# Antibody Fv design against a Psychromonas N-acetyltransferase

The target was an N-acetyltransferase from Psychromonas.

Target sequence: MLQLLKAKAYELKKLADFYAVCGYGGTFNSDDTVFYILQDNKLCAVVRIASEQGIPVLRGMQVLPHLRGQHIGKELLKYMMSKLSPNQLPCYCLPHSHLINFYGEAGFVIAEPSNTPEFLIKRKQSYLQQGLKIELMVKN

Starting Fv, numbered sequentially along each chain: VH: QVQLQESGPGLVEPSGTLSLTCAVSGGSSSNYYLATWVRQTPGTGLEWIGEIYSNGKTNYNPSLKSRVTISVDKSKNQFSLKLSSVIAADTAAYYCAREELFEENGLYWGQGTLVTVSS VL: DIQMTQSPSSLSASVGDRVSITCRASQNIYSYLNWYQQKPGKAPKLLINAATKRQSGVPSRVSGSGSGTDFTLTISSLQSEDFATYYCQQDYSKSRTFGQGTKVEIK

Backbone model:
Amino acid sequence: MLQLLKAKAYELKKLADFYAVCGYGGTFNSDDTVFYILQDNKLCAVVRIASEQGIPVLRGMQVLPHLRGQHIGKELLKYMMSKLSPNQLPCYCLPHSHLINFYGEAGFVIAEPSNTPEFLIKRKQSYLQQGLKIELMVKN
Amino acid sequence: QVQLQESGPGLVEPSGTLSLTCAVSGGSSSNYYLATWVRQTPGTGLEWIGEIYSNGKTNYNPSLKSRVTISVDKSKNQFSLKLSSVIAADTAAYYCAREELFEENGLYWGQGTLVTVSS
Amino acid sequence: DIQMTQSPSSLSASVGDRVSITCRASQNIYSYLNWYQQKPGKAPKLLINAATKRQSGVPSRVSGSGSGTDFTLTISSLQSEDFATYYCQQDYSKSRTFGQGTKVEIK
């Protein structure tokens, strides 16, 4: 049974341990909004919305390695989108290009450069220079 | 039920290497855990030495970091501590612990083992 | 490096007494504070995590409070099994640090 929850401040250390075992190097800031899933009371997926220069950016979508491929990430993304407040939109993400359809099903679209914060455009360019296939997407 | 047992030499010569193993038995099938070493003296109380996650990521006490190595042998369900260049101040009771991550009441301790660094 | 200072270092009390142990962190650790109990010759036992979250099997007379830098463990009516040494521990940083301990002795 899946339980979808918004993290409370005292839970963030447990969620940092989750990132550690997923091999994900990201960290939580105190103003991040974090959502997670329990499967049978066991933590199995985490995602956050960071505030970067005042702009909401989706980061750190992680599912426990042995549970990947079971649509848990999709459920978490749907839940998070349903819980966003108006000041957390527009929300951006920079997924690998093979994940465009995954985020597209949650209402993200390719971001128009003319309407996109410059620092995110530069971040995409930096990833591309590193050889990564990254798209810049937005949900309005 | 998960049980932990420390083993290793109880006496180590100064400048030598302290080497302990923690055997984990009766454990769950969880692939996600945090293994920890802690030591204790009557004069200094509990001191965290370091930790290793199930994926091999380690964190060490900065005061010991240059001398400490923690490792996991998954095939034997064991984890170990090596502390090099030991001195008399390293004489302590050494405890291993393991947390089954994301489980209620998932923290388990060994009974402890005394290691003496001869003067 | 985050230093944890407990007070008092020891206390004497009788069954039925209310006792309080304090723990101060050298910097803000929010609620990343654990309390352990340890009896002679035994491994530490976790009582409280995240400053206030009582572990399963820990009696309701044992409670934790505080946030930021100042934390308190309270035993509202001391029982014979509560005579032990108590340690706080921060787990906010990667260098998890214990306080020096508080020994609770029978009067």

Every structure and binding outcome here was computed, and nothing was measured.

## Trial 1: heavy-chain L101→Y

Heavy-chain L101, in CDR-H3, grazed target D17 and V21. Taken on its own, L101→Y appeared to disfavor predicted binding strongly. The variant could not be placed reliably on the target, perhaps because the ring needed more room than leucine. The starting design remained the incumbent.

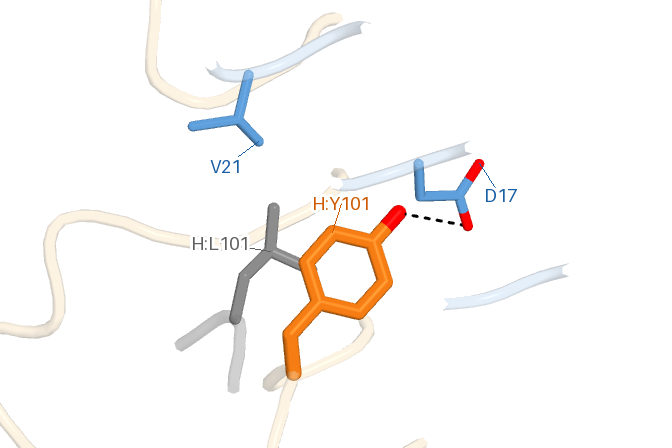
Heavy-chain L101→Y near target D17 and V21, with the old side chain gray, the new one orange and target residues blue. These views use one predicted model apiece and draw its polar contacts as dashes; a bond that most other predictions lack is treated as absent in the text.

## Trial 2: heavy-chain L101→F

The same leucine, at the edge of target D17 and V21, became phenylalanine. L101→F seemed to diminish predicted affinity sharply and was dropped. Its placement was also uncertain. Since phenylalanine lacks tyrosine's hydroxyl, the ring itself was the likelier problem.

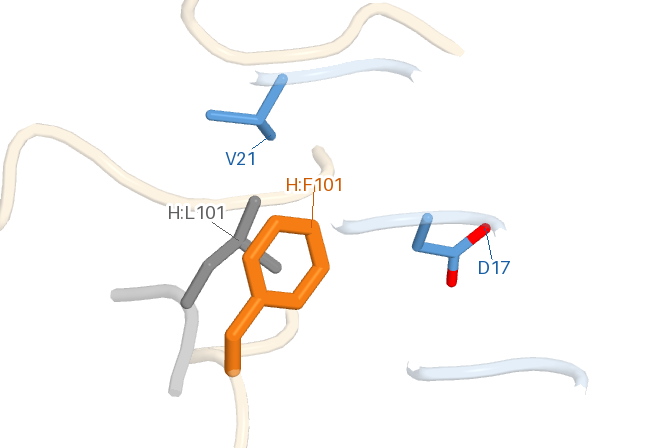
Heavy-chain L101→F near target D17 and V21.

## Trial 3: light-chain Y30→Q

Light-chain Y30, in CDR-L1, had no consistent contact with the target. Our model suggested that Y30→Q enhanced recognition, and the variant became the incumbent. The glutamine lay against target N29 and hydrogen-bonded to the backbone of target S30, while light-chain R96 gained a salt bridge to target D17. A flexible amide probably suited this polar loop better than a rigid ring.

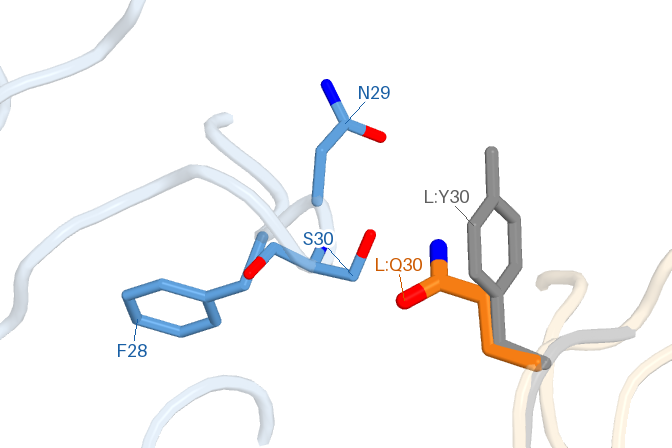
Light-chain Y30→Q near target F28, N29 and S30, with the old binder laid onto the new pose.

## Trial 4: heavy-chain Y53→R

Heavy-chain Y53, in CDR-H2, hydrogen-bonded to target D17 and rested against D17, A20 and V21. Under Y53→R, the interface was predicted to become much weaker, so tyrosine stayed. No dependable pose emerged. Arginine could in principle pair with the aspartate, but probably could not replace a ring covering small nonpolar helix residues.

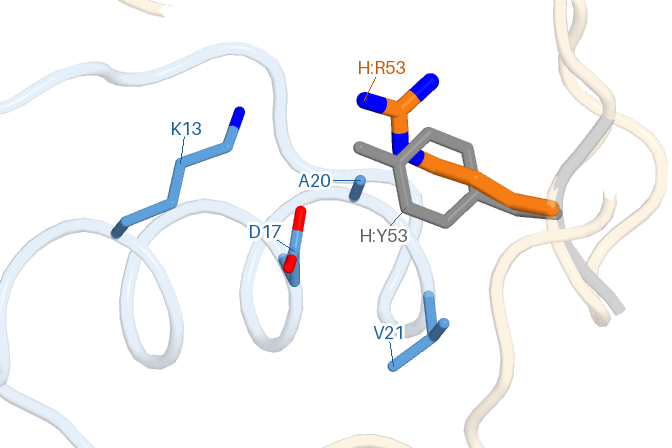
Heavy-chain Y53→R near target K13, D17, A20 and V21, with the variant laid onto the earlier design's pose.

## Trial 5: heavy-chain N55→R

Heavy-chain N55, also in CDR-H2, touched target V21 and hydrogen-bonded to the backbone of target A20 and V21. By itself, N55→R appeared to disfavor modelled binding heavily and was discarded. The binding arrangement became uncertain. A short amide fits backbone groups near a helix end, which the much longer arginine may have overshot.

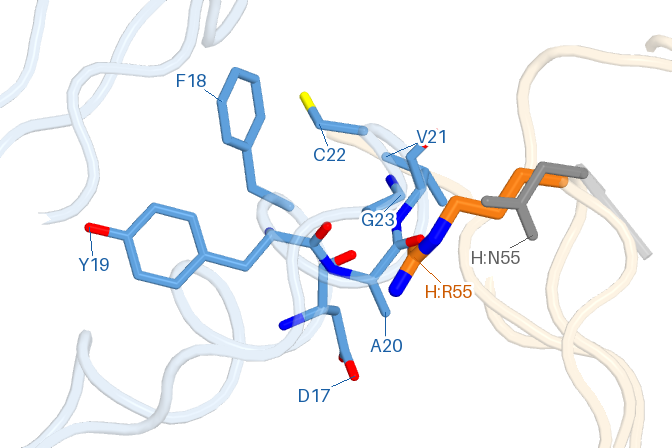
Heavy-chain N55→R beside target residues D17 through G23, with the variant laid onto the earlier design's pose.

## Trial 6: heavy-chain L34→M

Heavy-chain L34, in CDR-H1, only brushed target D17. L34→M seemed to reduce predicted affinity greatly, and the incumbent stood. The variant had no trustworthy pose. So slight a contact did not explain the loss, though leucine's branched shape may have supported the surrounding loops.

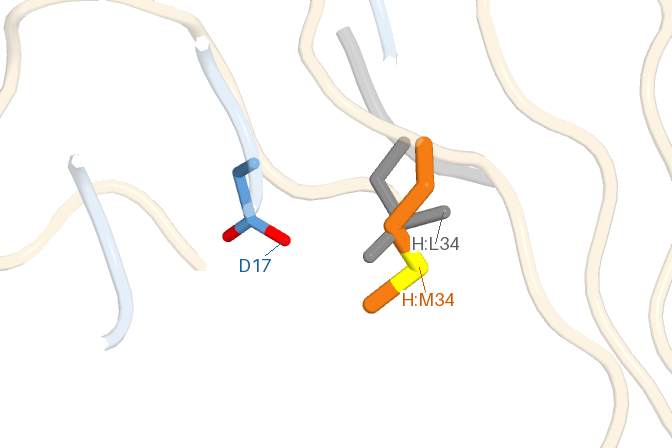
Heavy-chain L34→M near target D17, with the variant laid onto the earlier design's pose.

## Trial 7: heavy-chain L34→F

That leucine, marginally touching target D17, next became phenylalanine. Our model suggested that L34→F severely hindered recognition, and it was set aside. Placement was again unreliable. As with methionine, being hydrophobic was apparently not enough.

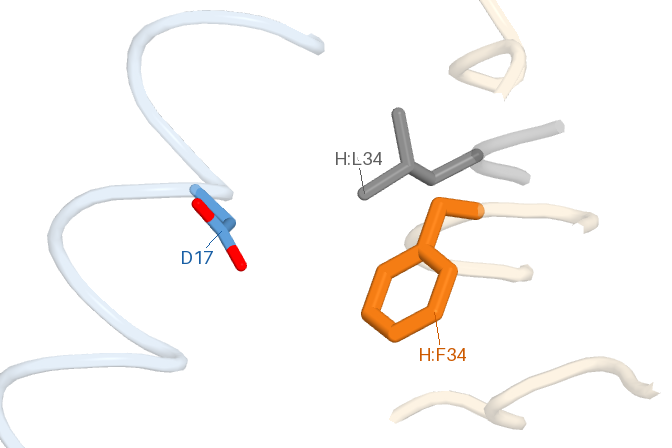
Heavy-chain L34→F near target D17.

## Trial 8: heavy-chain Y32→E

Heavy-chain Y32, in CDR-H1, leaned on target V21, L64 and H66 and hydrogen-bonded to H66. With Y32→E, the computed interface became far weaker, so tyrosine was retained. The model found no convincing pose. Trading an aromatic face for a carboxylate probably left this largely nonpolar patch without a suitable partner.

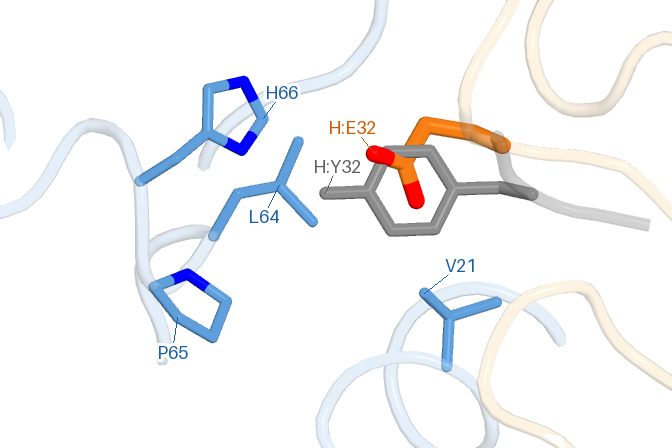
Heavy-chain Y32→E near target V21, L64, P65 and H66.

## Trial 9: heavy-chain E99→R

Heavy-chain E99, in CDR-H3, held its negative charge close to that of target D17. Taken on its own, E99→R appeared to favor predicted binding, and it joined Y30→Q in the incumbent. The arginine made no lasting target contact, and heavy-chain Y32 lost its hydrogen bond to target H66. The benefit therefore probably came from relieving charge repulsion.

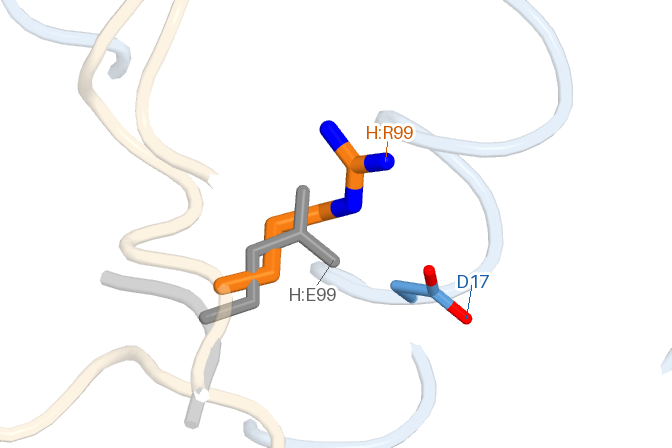
Heavy-chain E99→R near target D17.

## Trial 10: heavy-chain L34→R

Heavy-chain L34 still lay just within reach of target D17. L34→R seemed to lower predicted affinity steeply and was not kept. The arginine did form a salt bridge with D17, and heavy-chain Y32 regained contact and a hydrogen bond with target H66, but heavy-chain F102 lost target L64. With three different replacements faring badly, leucine's shape probably mattered more than an added bond.

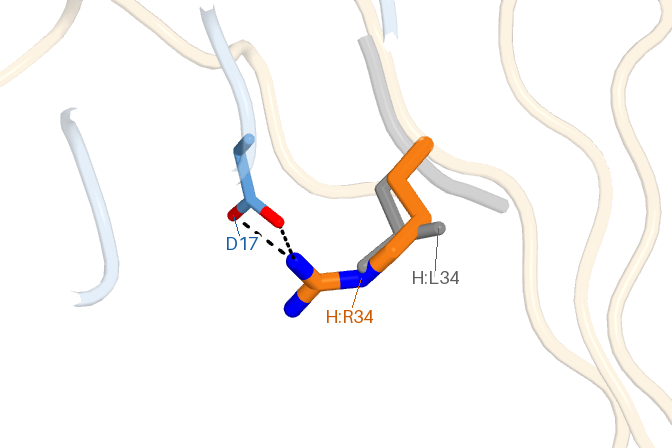
Heavy-chain L34→R near target D17.

## Trial 11: light-chain D91→A

Light-chain D91, in CDR-L3, sat against target K13 and hydrogen-bonded to it through its own backbone. Our model suggested that D91→A greatly hindered recognition, so aspartate stayed. No pose could be assigned with confidence. Alanine keeps the backbone, which implicated the side chain, perhaps for its negative charge beside the lysine or its support of the loop.

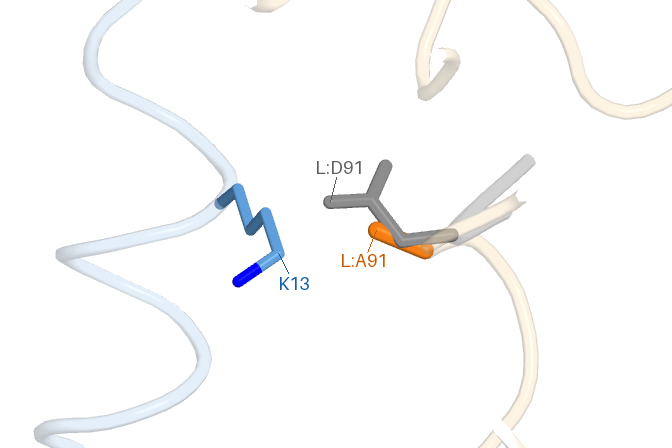
Light-chain D91→A near target K13.

## Trial 12: heavy-chain L101→Y on the current incumbent

Heavy-chain L101 now rested against target D17. Under L101→Y, the interface was again predicted to become much weaker, and leucine remained. This time the tyrosine touched target K14 and D17 and hydrogen-bonded to D17, but neighboring heavy-chain F102 lost target F18 and L64. A ring at 101 probably disturbed the loop's hydrophobic fit, consistent with both earlier aromatic trials.

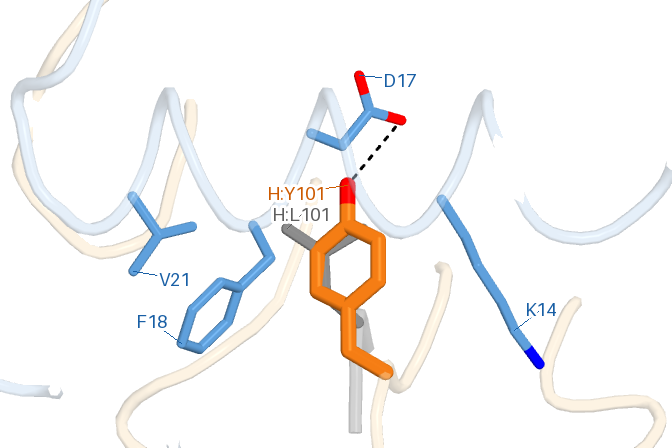
Heavy-chain L101→Y near target K14, D17, F18 and V21.

## Trial 13: heavy-chain F102→L

Heavy-chain F102, in CDR-H3, nestled against target F18, L43 and L64. In isolation, F102→L appeared to favor predicted binding, and the variant became the incumbent. Leucine kept all three partners and added a backbone-to-backbone hydrogen bond with target L43, although light-chain Q30 no longer packed against target N29. The smaller side chain may have let the loop settle closer to the strand carrying L43.

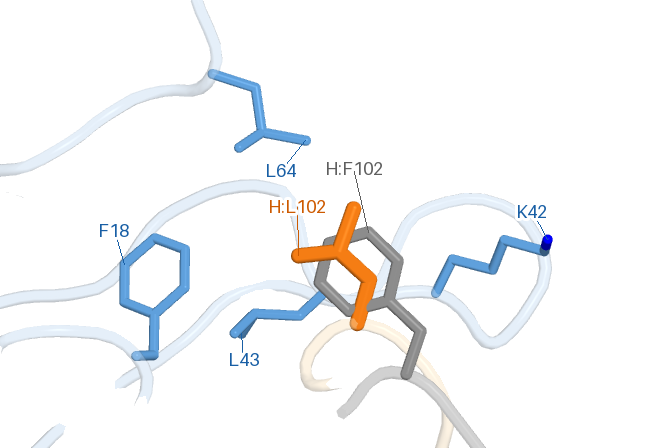
Heavy-chain F102→L near target F18, K42, L43 and L64.

## Trial 14: light-chain Y32→F

Light-chain Y32, in CDR-L1, contacted target K13 and T27 and hydrogen-bonded to the backbone of target F28. Y32→F seemed to leave predicted affinity essentially intact, and the incumbent was kept. Phenylalanine retained only the K13 contact, suggesting that the hydroxyl and its hydrogen bond contributed little overall.

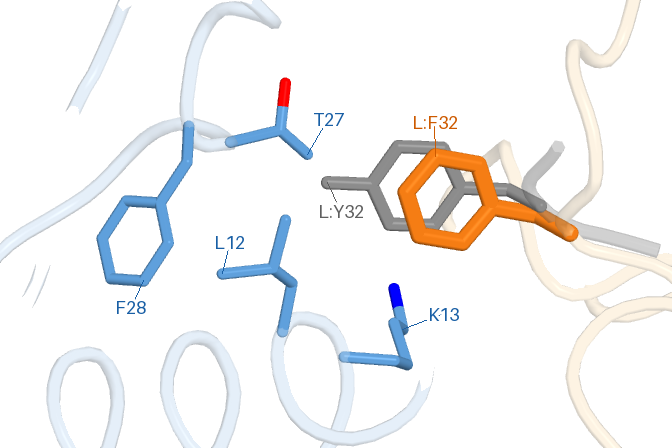
Light-chain Y32→F near target L12, K13, T27 and F28.

## Trial 15: heavy-chain K57→I

Heavy-chain K57, in CDR-H2, skimmed target Y24 and G25. Our model suggested that K57→I did not appreciably affect recognition, so it was not carried forward. Isoleucine lightly touched target A20 instead. The position was probably too peripheral for either side chain to matter much.

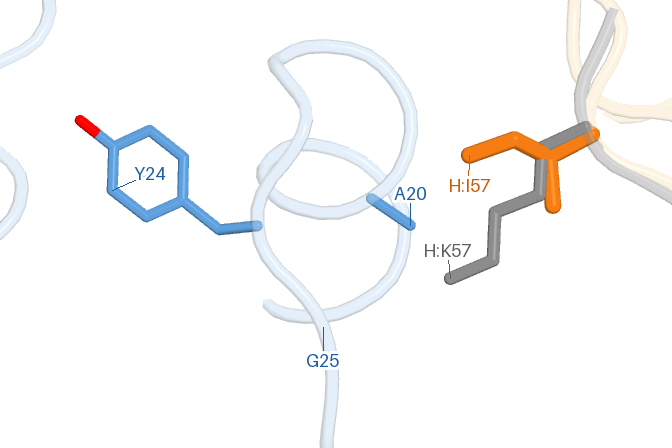
Heavy-chain K57→I near target A20, Y24 and G25.

## The resulting design

The best design came from trial 13 and carried light-chain Y30→Q, heavy-chain E99→R and heavy-chain F102→L. It was predicted to bind far better than the starting Fv, with a confidently modelled interface.

Final Fv: VH: QVQLQESGPGLVEPSGTLSLTCAVSGGSSSNYYLATWVRQTPGTGLEWIGEIYSNGKTNYNPSLKSRVTISVDKSKNQFSLKLSSVIAADTAAYYCARRELLEENGLYWGQGTLVTVSS VL: DIQMTQSPSSLSASVGDRVSITCRASQNIQSYLNWYQQKPGKAPKLLINAATKRQSGVPSRVSGSGSGTDFTLTISSLQSEDFATYYCQQDYSKSRTFGQGTKVEIK

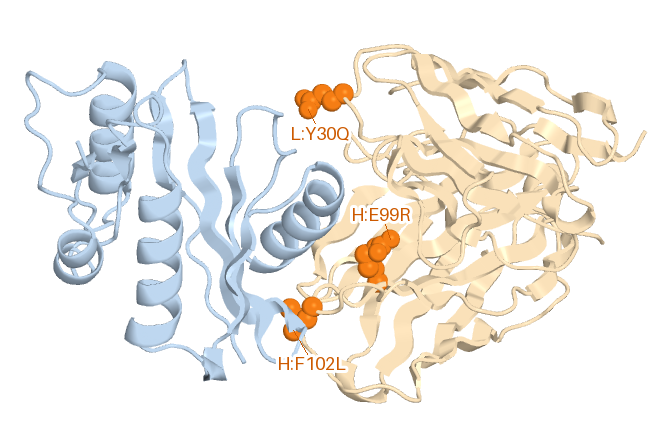
The final complex, with the target pale blue, the binder pale orange and side chains that differ from the start as orange spheres.

## What this target wants from a binder

The predictions favored nonpolar cover for target F18, V21, L43 and L64, supplied by the ring of heavy-chain Y32 and by leucine at heavy-chain 102. Along the target helix from D17 to V21, they favored tyrosine at heavy-chain 53, a short amide at 55, and leucine at 34 and 101.

Around target D17, they favored arginine over glutamate at heavy-chain 99, with light-chain R96 providing the salt bridge. Target K13 was served by aspartate at light-chain 91 and either aromatic ring tested at light-chain 32. Glutamine at light-chain 30 suited the polar target loop, ending with a hydrogen bond to N29. Light-chain N49, A50 and K53 met target Y10, and light-chain Y92 met target T27, but these positions were untested.

The predictions argued against rings at heavy-chain 101, methionine, phenylalanine or arginine at heavy-chain 34, glutamate at heavy-chain 32, arginine at heavy-chain 53 or 55, and alanine at light-chain 91. They favored preserving the hydrophobic fit of CDR-H3 over adding bonds to target D17 at its expense.